Engineer: The target is the protein-export protein SecB from Pseudomonadota: MSETQIAPLTLNIQYTKDLSFEVPGAPAIYTLLRQAPTVNINLDVQVQRLQDDAHVYEVTLTTRAEATHPAPAESGNGAEGGKDLTVFIADLSYAGVFTLTGIPDNQIEPVLLVECPRLLFPFARNILADVTRDGGFPPVMLGPVDFVGLWQARRAQDDGETIANA

The starting minibinder is: GFNVFIISYNGYLFVFFLDEGENGRRYADYLSRMRDALENKDYDAFFRAARELLEFLRQYDEYDDDAYYLREVFAAVEENR

Co-folded model of the target and the binder:
Amino acid sequence: MSETQIAPLTLNIQYTKDLSFEVPGAPAIYTLLRQAPTVNINLDVQVQRLQDDAHVYEVTLTTRAEATHPAPAESGNGAEGGKDLTVFIADLSYAGVFTLTGIPDNQIEPVLLVECPRLLFPFARNILADVTRDGGFPPVMLGPVDFVGLWQARRAQDDGETIANA
Amino acid sequence: GFNVFIISYNGYLFVFFLDEGENGRRYADYLSRMRDALENKDYDAFFRAARELLEFLRQYDEYDDDAYYLREVFAAVEENR
Repeated sequence: MSETQIAPLTLNIQYTKDLSFEVPGAPAIYTLLRQAPTVNINLDVQVQRLQDDAHVYEVTLTTRAEATHPAPAESGNGAEGGKDLTVFIADLSYAGVFTLTGIPDNQIEPVLLVECPRLLFPFARNILADVTRDGGFPPVMLGPVDFVGLWQARRAQDDGETIANA
Repeated sequence: GFNVFIISYNGYLFVFFLDEGENGRRYADYLSRMRDALENKDYDAFFRAARELLEFLRQYDEYDDDAYYLREVFAAVEENR
């Protein structure tokens, strides 16, 4: 027996699945900014099983960053039907194909929704920083994400509200 | 939408995700100290608070990569101020 240890989680390949970056107000928006923009971040984790008879999955970490800025002061009451100006929108789907080996069935979901996106996040974070810099803005540098908390909140909404009320 | 705390410094836009609870309050306290230091132009206090934040993160194995990442970024920012 030359190999006595099998990695329970293997990242086989990883890739940018989709990336879009838009500056709807270009070029004018570059001359209207007076302060650092406010950024709204959405993160989501999607899983697709790739083989029915094996634990091989594509895990996609989707990051949407939408930057906004108050309208200029002379017209910046924010009440003109959303006076905040859209500065940029970045949408990134970063994916990896993972093989799970010897993982108990009740642990497969947390591995896919917590451990896998945790492994992908440093790469997604770097791509987001690069694309925002390339857009002529200060690069967006994402801090730590609590993927356990994200997974638990998702489960509580999907299962608890429906099942518990039944 | 995450609850985020934004720090803009030296051509960077740092976006930190806020948690609820006791650890979330401690985390937010470090971030508030960093922002207040920037508003007062007290850059020694800024980087001191940043280092304390990194030490807080290193208490959690799942944040080791984040702590390393932020340390390298903050070191580069401090070197070029």

Analyst: All structures and binding outcomes here are computed estimates, not measurements.

Engineer: In the first trial, does E to Y at binder position 62 reduce binding?

Analyst: No, predicted binding holds. The loop glutamate rests against target R118, while tyrosine only grazes target D146. Nearby contacts come and go, perhaps cancelling out. The starting design remains the template, the best design so far.

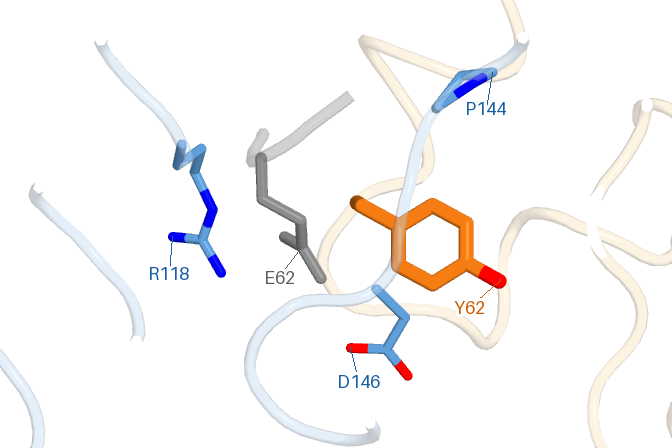
E to Y at position 62, old side chain gray and new orange, with target R118, P144 and D146 in blue. Here and below, any dashes link polar atoms that lie close in one sampled model; some don't hold up in repeat predictions, and the text doesn't count them.

Engineer: With F to L at position 17, does the binder become less sticky?

Analyst: No, it is modelled as about equally sticky, so the template stays. On the second strand, phenylalanine touches target I41, L142, G143 and V145. Leucine keeps only I41, but binder V15 picks up target V39 and V140, which may compensate.

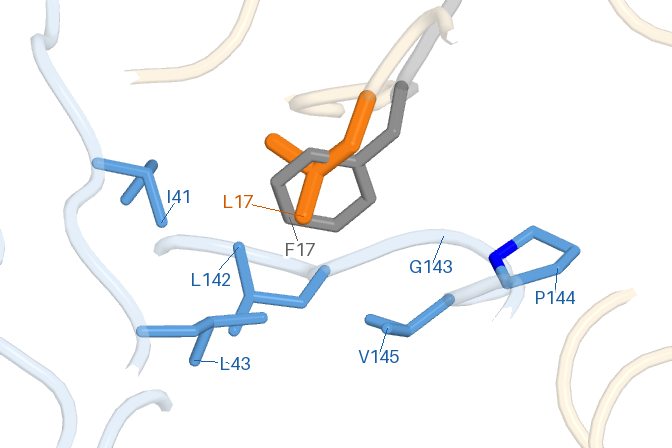
F to L at position 17, with target I41, L142, G143 and V145.

Engineer: What are I to V at position 6 and Y to M at position 27 likely to do?

Analyst: They are expected to enhance binding, and this becomes the template. First-strand V6 keeps target V39 but leaves T38, while M27 in the first helix loses a faint touch on target P144. Binder V4 now meets target I41, and binder Y69 hydrogen-bonds to target M141's backbone. Neither replacement can be credited alone.

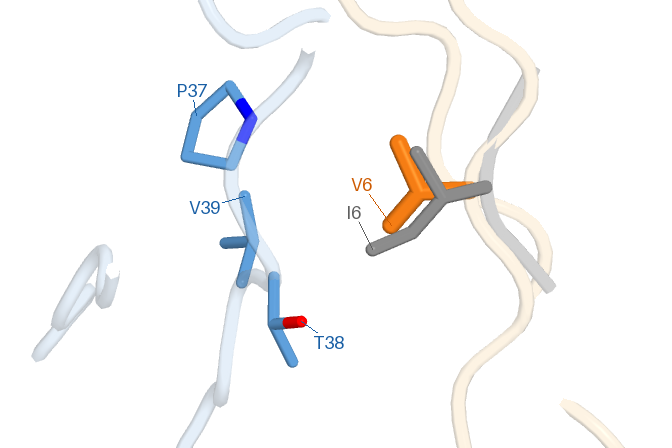
I to V at position 6, with target P37, T38 and V39.

Engineer: Assess whether Y to S at position 12 with L to P at position 13 gains or loses affinity.

Analyst: It is predicted to lose a great deal. Serine gives up tyrosine's packing against target P139 and M141. Proline, lacking an amide hydrogen, loses leucine's backbone hydrogen bond to target P139, and the binder shifts. Disrupted strand pairing is a plausible cause.

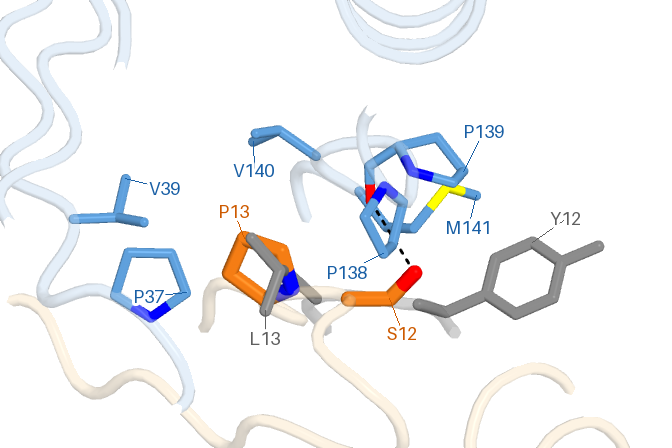
Y to S at position 12 and L to P at position 13, with target P139, V140 and M141.

Engineer: Does V to A at position 15 reduce binding?

Analyst: Yes, predicted binding falls. Alanine keeps the backbone bonds to target M141 and G143 and still touches L142, so the contacts don't explain it. The smaller side chain may fill this nonpolar site less well.

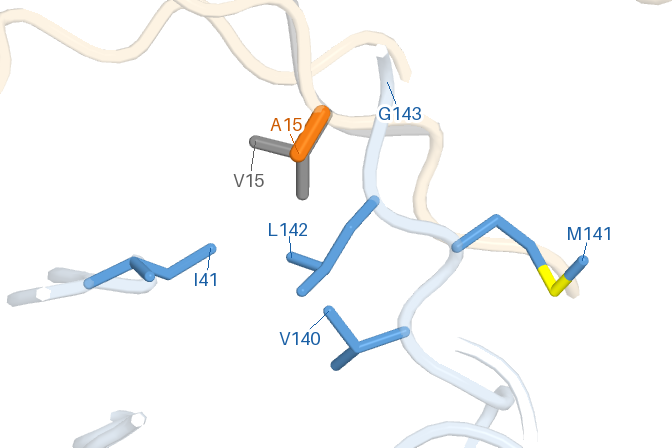
V to A at position 15, with target M141, L142 and G143.

Engineer: With L to E at position 13 and F to Y at position 17, is the binder less sticky?

Analyst: Yes, far less in the prediction, which cannot place it reliably. In the template, L13 lies against target P37, P138 and V140, and F17 also has nonpolar surroundings. Burying a charge is probably costly, though tyrosine's hydroxyl may contribute.

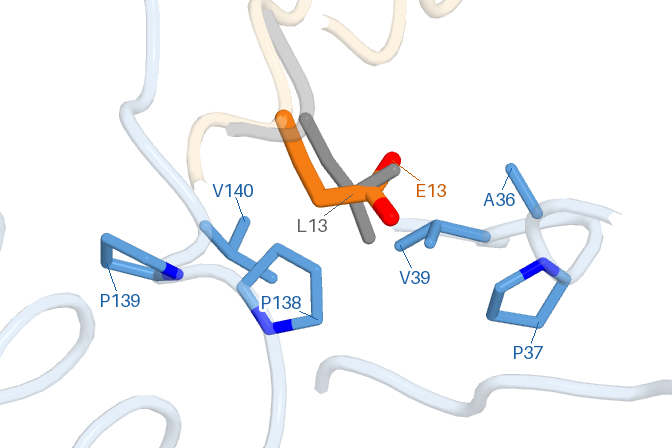
L to E at position 13, with target P37, P138 and V140.

Engineer: What should V to L at position 4 and V to G at position 6 do to binding?

Analyst: They are expected to diminish it. L4 keeps target I41 and adds N40, but G6 loses target V39. Binder L13 trades its previous packing partners for V39. Flexible glycine may loosen the strand, although its effect isn't isolated.

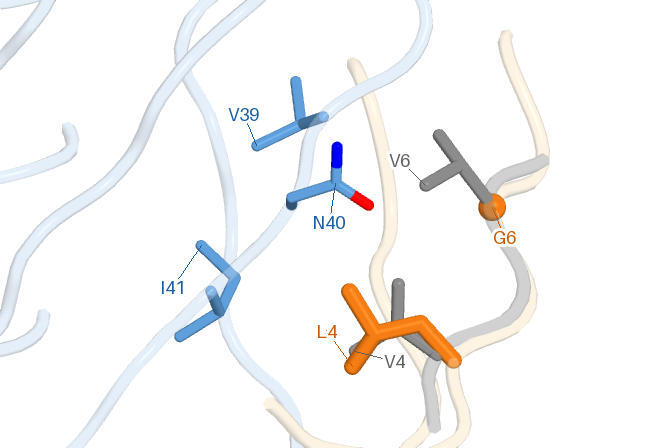
V to L at position 4 and V to G at position 6, with target V39, N40 and I41.

Engineer: Does affinity rise or fall with Y to F at position 12 and V to N at position 15?

Analyst: Modelled affinity falls sharply. F12 covers target P139 and M141 as tyrosine does. N15 keeps valine's contacts and even adds a hydrogen bond to target M141's backbone. The contacts leave the drop unexplained, but stripping water from an amide beside target L142 could be expensive.

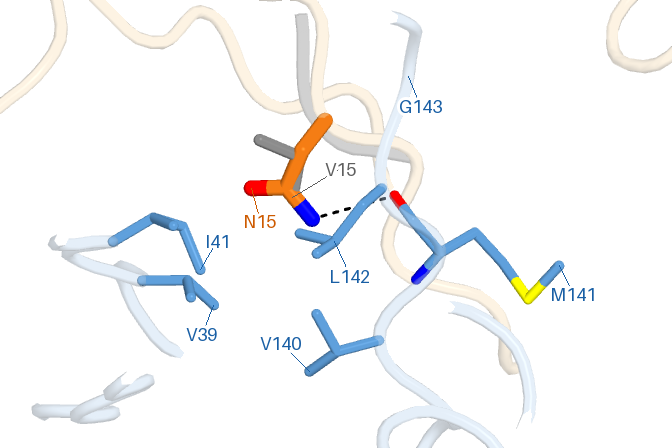
V to N at position 15, with target M141, L142 and G143.

Engineer: Does F to L at position 2 reduce binding?

Analyst: No, predicted binding increases, making this the template. Both residues pair with target I41's backbone and touch L43. Phenylalanine reaches toward target V145 and L150, whereas leucine settles against I41 itself, possibly a better fit along that strand.

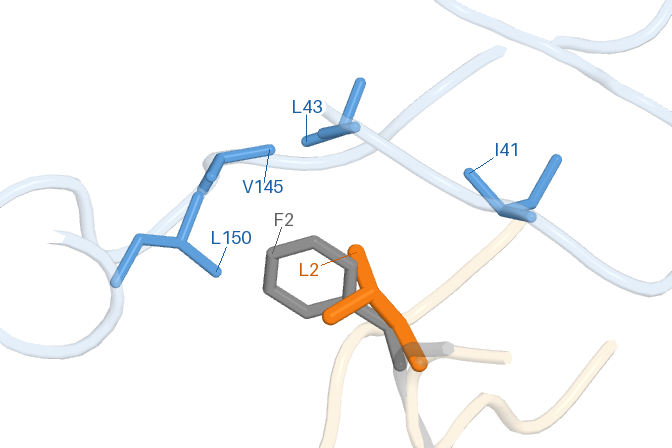
F to L at position 2, with target I41, L43, V145 and L150.

Engineer: With G to S at position 1 and A to E at position 75, does stickiness drop?

Analyst: Yes, it is expected to. Serine turns glycine's glancing contact into a backbone hydrogen bond with target N42. Position 75, in the third helix, makes no lasting contact either way. However, binder D65 leaves target P144 and binder Y69 loses its bond to target M141, so that helix may sit less favorably despite gaining other contacts.

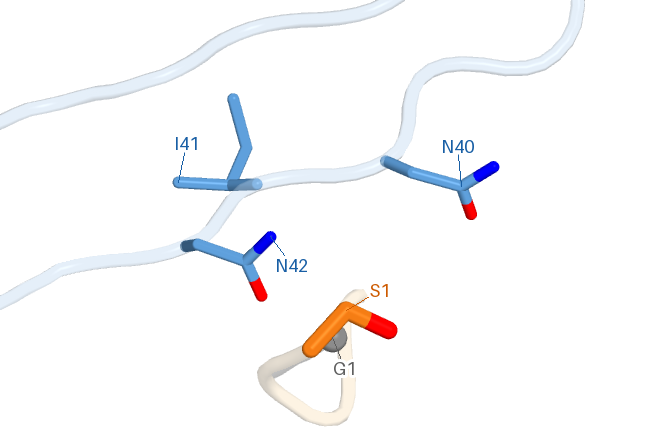
G to S at position 1, with target N40, I41 and N42.

Engineer: What's the likely effect of L to F at position 2 and V to A at position 4?

Analyst: The predicted effect is weaker binding. Phenylalanine returns to target V145 and L150, now without the backbone bond to I41, and alanine scarcely reaches I41. Both replacements loosen the hold on that target residue, which may explain the loss.

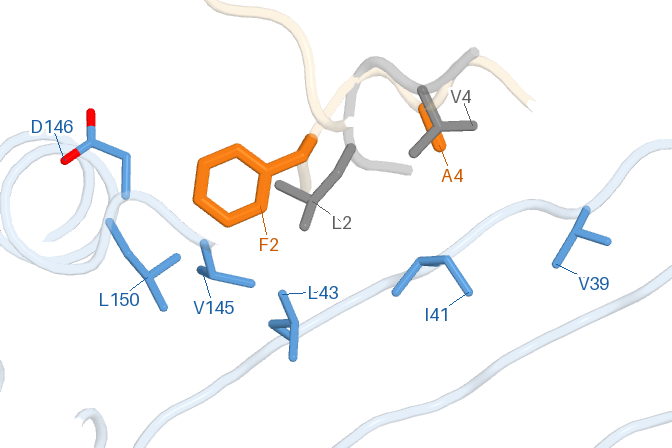
L to F at position 2 and V to A at position 4, with target I41, L43, V145 and L150.

Engineer: Assess affinity for S to P at position 8 with Y to V at position 60.

Analyst: A loss is predicted. Proline rests on target A36, which serine only brushes, and neither residue at position 60 engages the target steadily. The contacts offer no cause, though proline may strain the first strand.

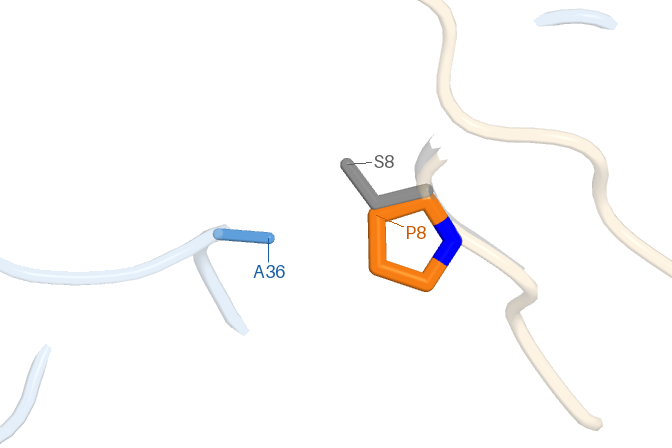
S to P at position 8, with target A36.

Engineer: Do G to S at position 1 and D to Y at position 66 reduce binding?

Analyst: No, computed binding increases, and both enter the template. S1 again bonds to target N42. Y66, like aspartate, touches target P144, and binder Y69 gains packing against target M141. An aromatic ring plausibly suits proline's nonpolar face. Serine also appears in an unfavorable pair, so the accompanying replacement seems to matter, but neither is tried alone.

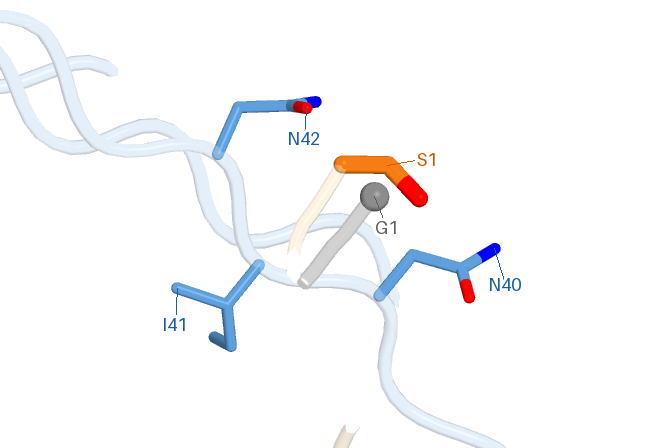
G to S at position 1, with target N40, I41 and N42.

Engineer: Is the binder less sticky with F to R at position 17?

Analyst: Yes, according to the prediction. Arginine forms a salt bridge with target D146 but abandons I41, L142, G143 and V145. The charge pair apparently cannot repay the lost hydrophobic packing.

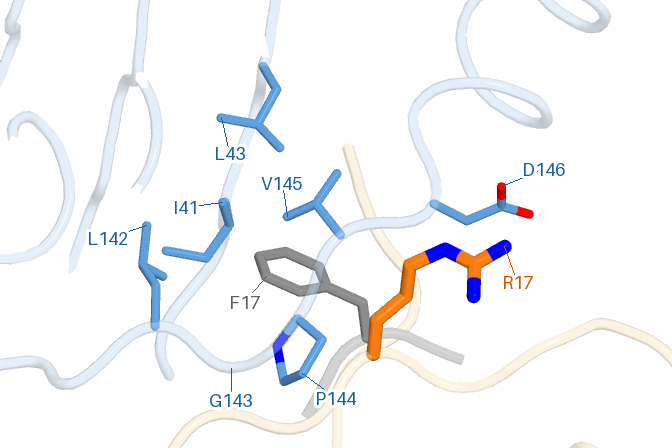
F to R at position 17, with target I41, L142, V145 and D146.

Engineer: What's E to D at position 72 likely to do?

Analyst: Little or no change is expected, and the template stays. Glutamate only skims target M141, so the shorter aspartate probably sacrifices little by losing touch.

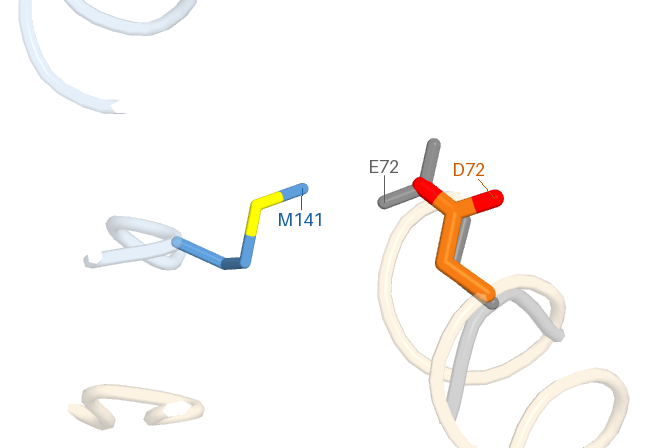
E to D at position 72, with target M141.

Engineer: Is affinity gained or lost with D to L at position 65 and Y to L at position 66?

Analyst: Predicted affinity drops. Both positions still touch target P144, but binder Y69 stops packing against target M141. Hydrophobicity alone seems insufficient here, and shape may matter.

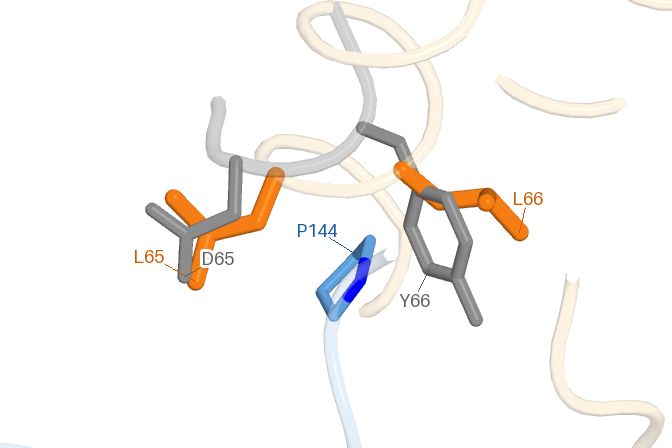
D to L at position 65 and Y to L at position 66, with target P144.

Engineer: Which design is best overall?

Analyst: The template carrying S1, L2, V6, M27 and Y66, predicted to bind far better than the start: SLNVFVISYNGYLFVFFLDEGENGRRMADYLSRMRDALENKDYDAFFRAARELLEFLRQYDEYDDYAYYLREVFAAVEENR

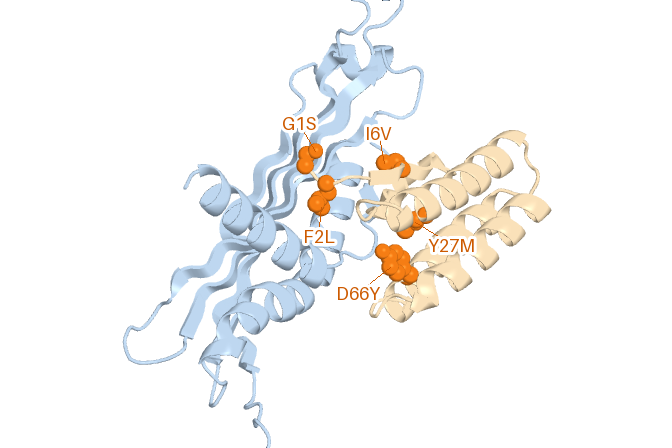
The final complex, target pale blue and binder pale orange, with side chains that differ from the start as orange spheres.

Engineer: What does this target want from a binder?

Analyst: The predictions favor a strand whose positions 13 and 15 pair with the backbone of target P139, M141 and G143. They favor nonpolar side chains along it: leucine at 13, valine at 15, and phenylalanine or leucine at 17, with binder Y12 and F14 covering target M141. Aliphatic L2 and V4 on the binder hold target I41, while aromatic Y66 and Y69 lie against target P144.

They disfavor alanine at 15 and arginine at 17. Paired replacements also argue, less directly, against proline or glycine in these strands, shrinking position 4, and polar side chains at 13 or 15.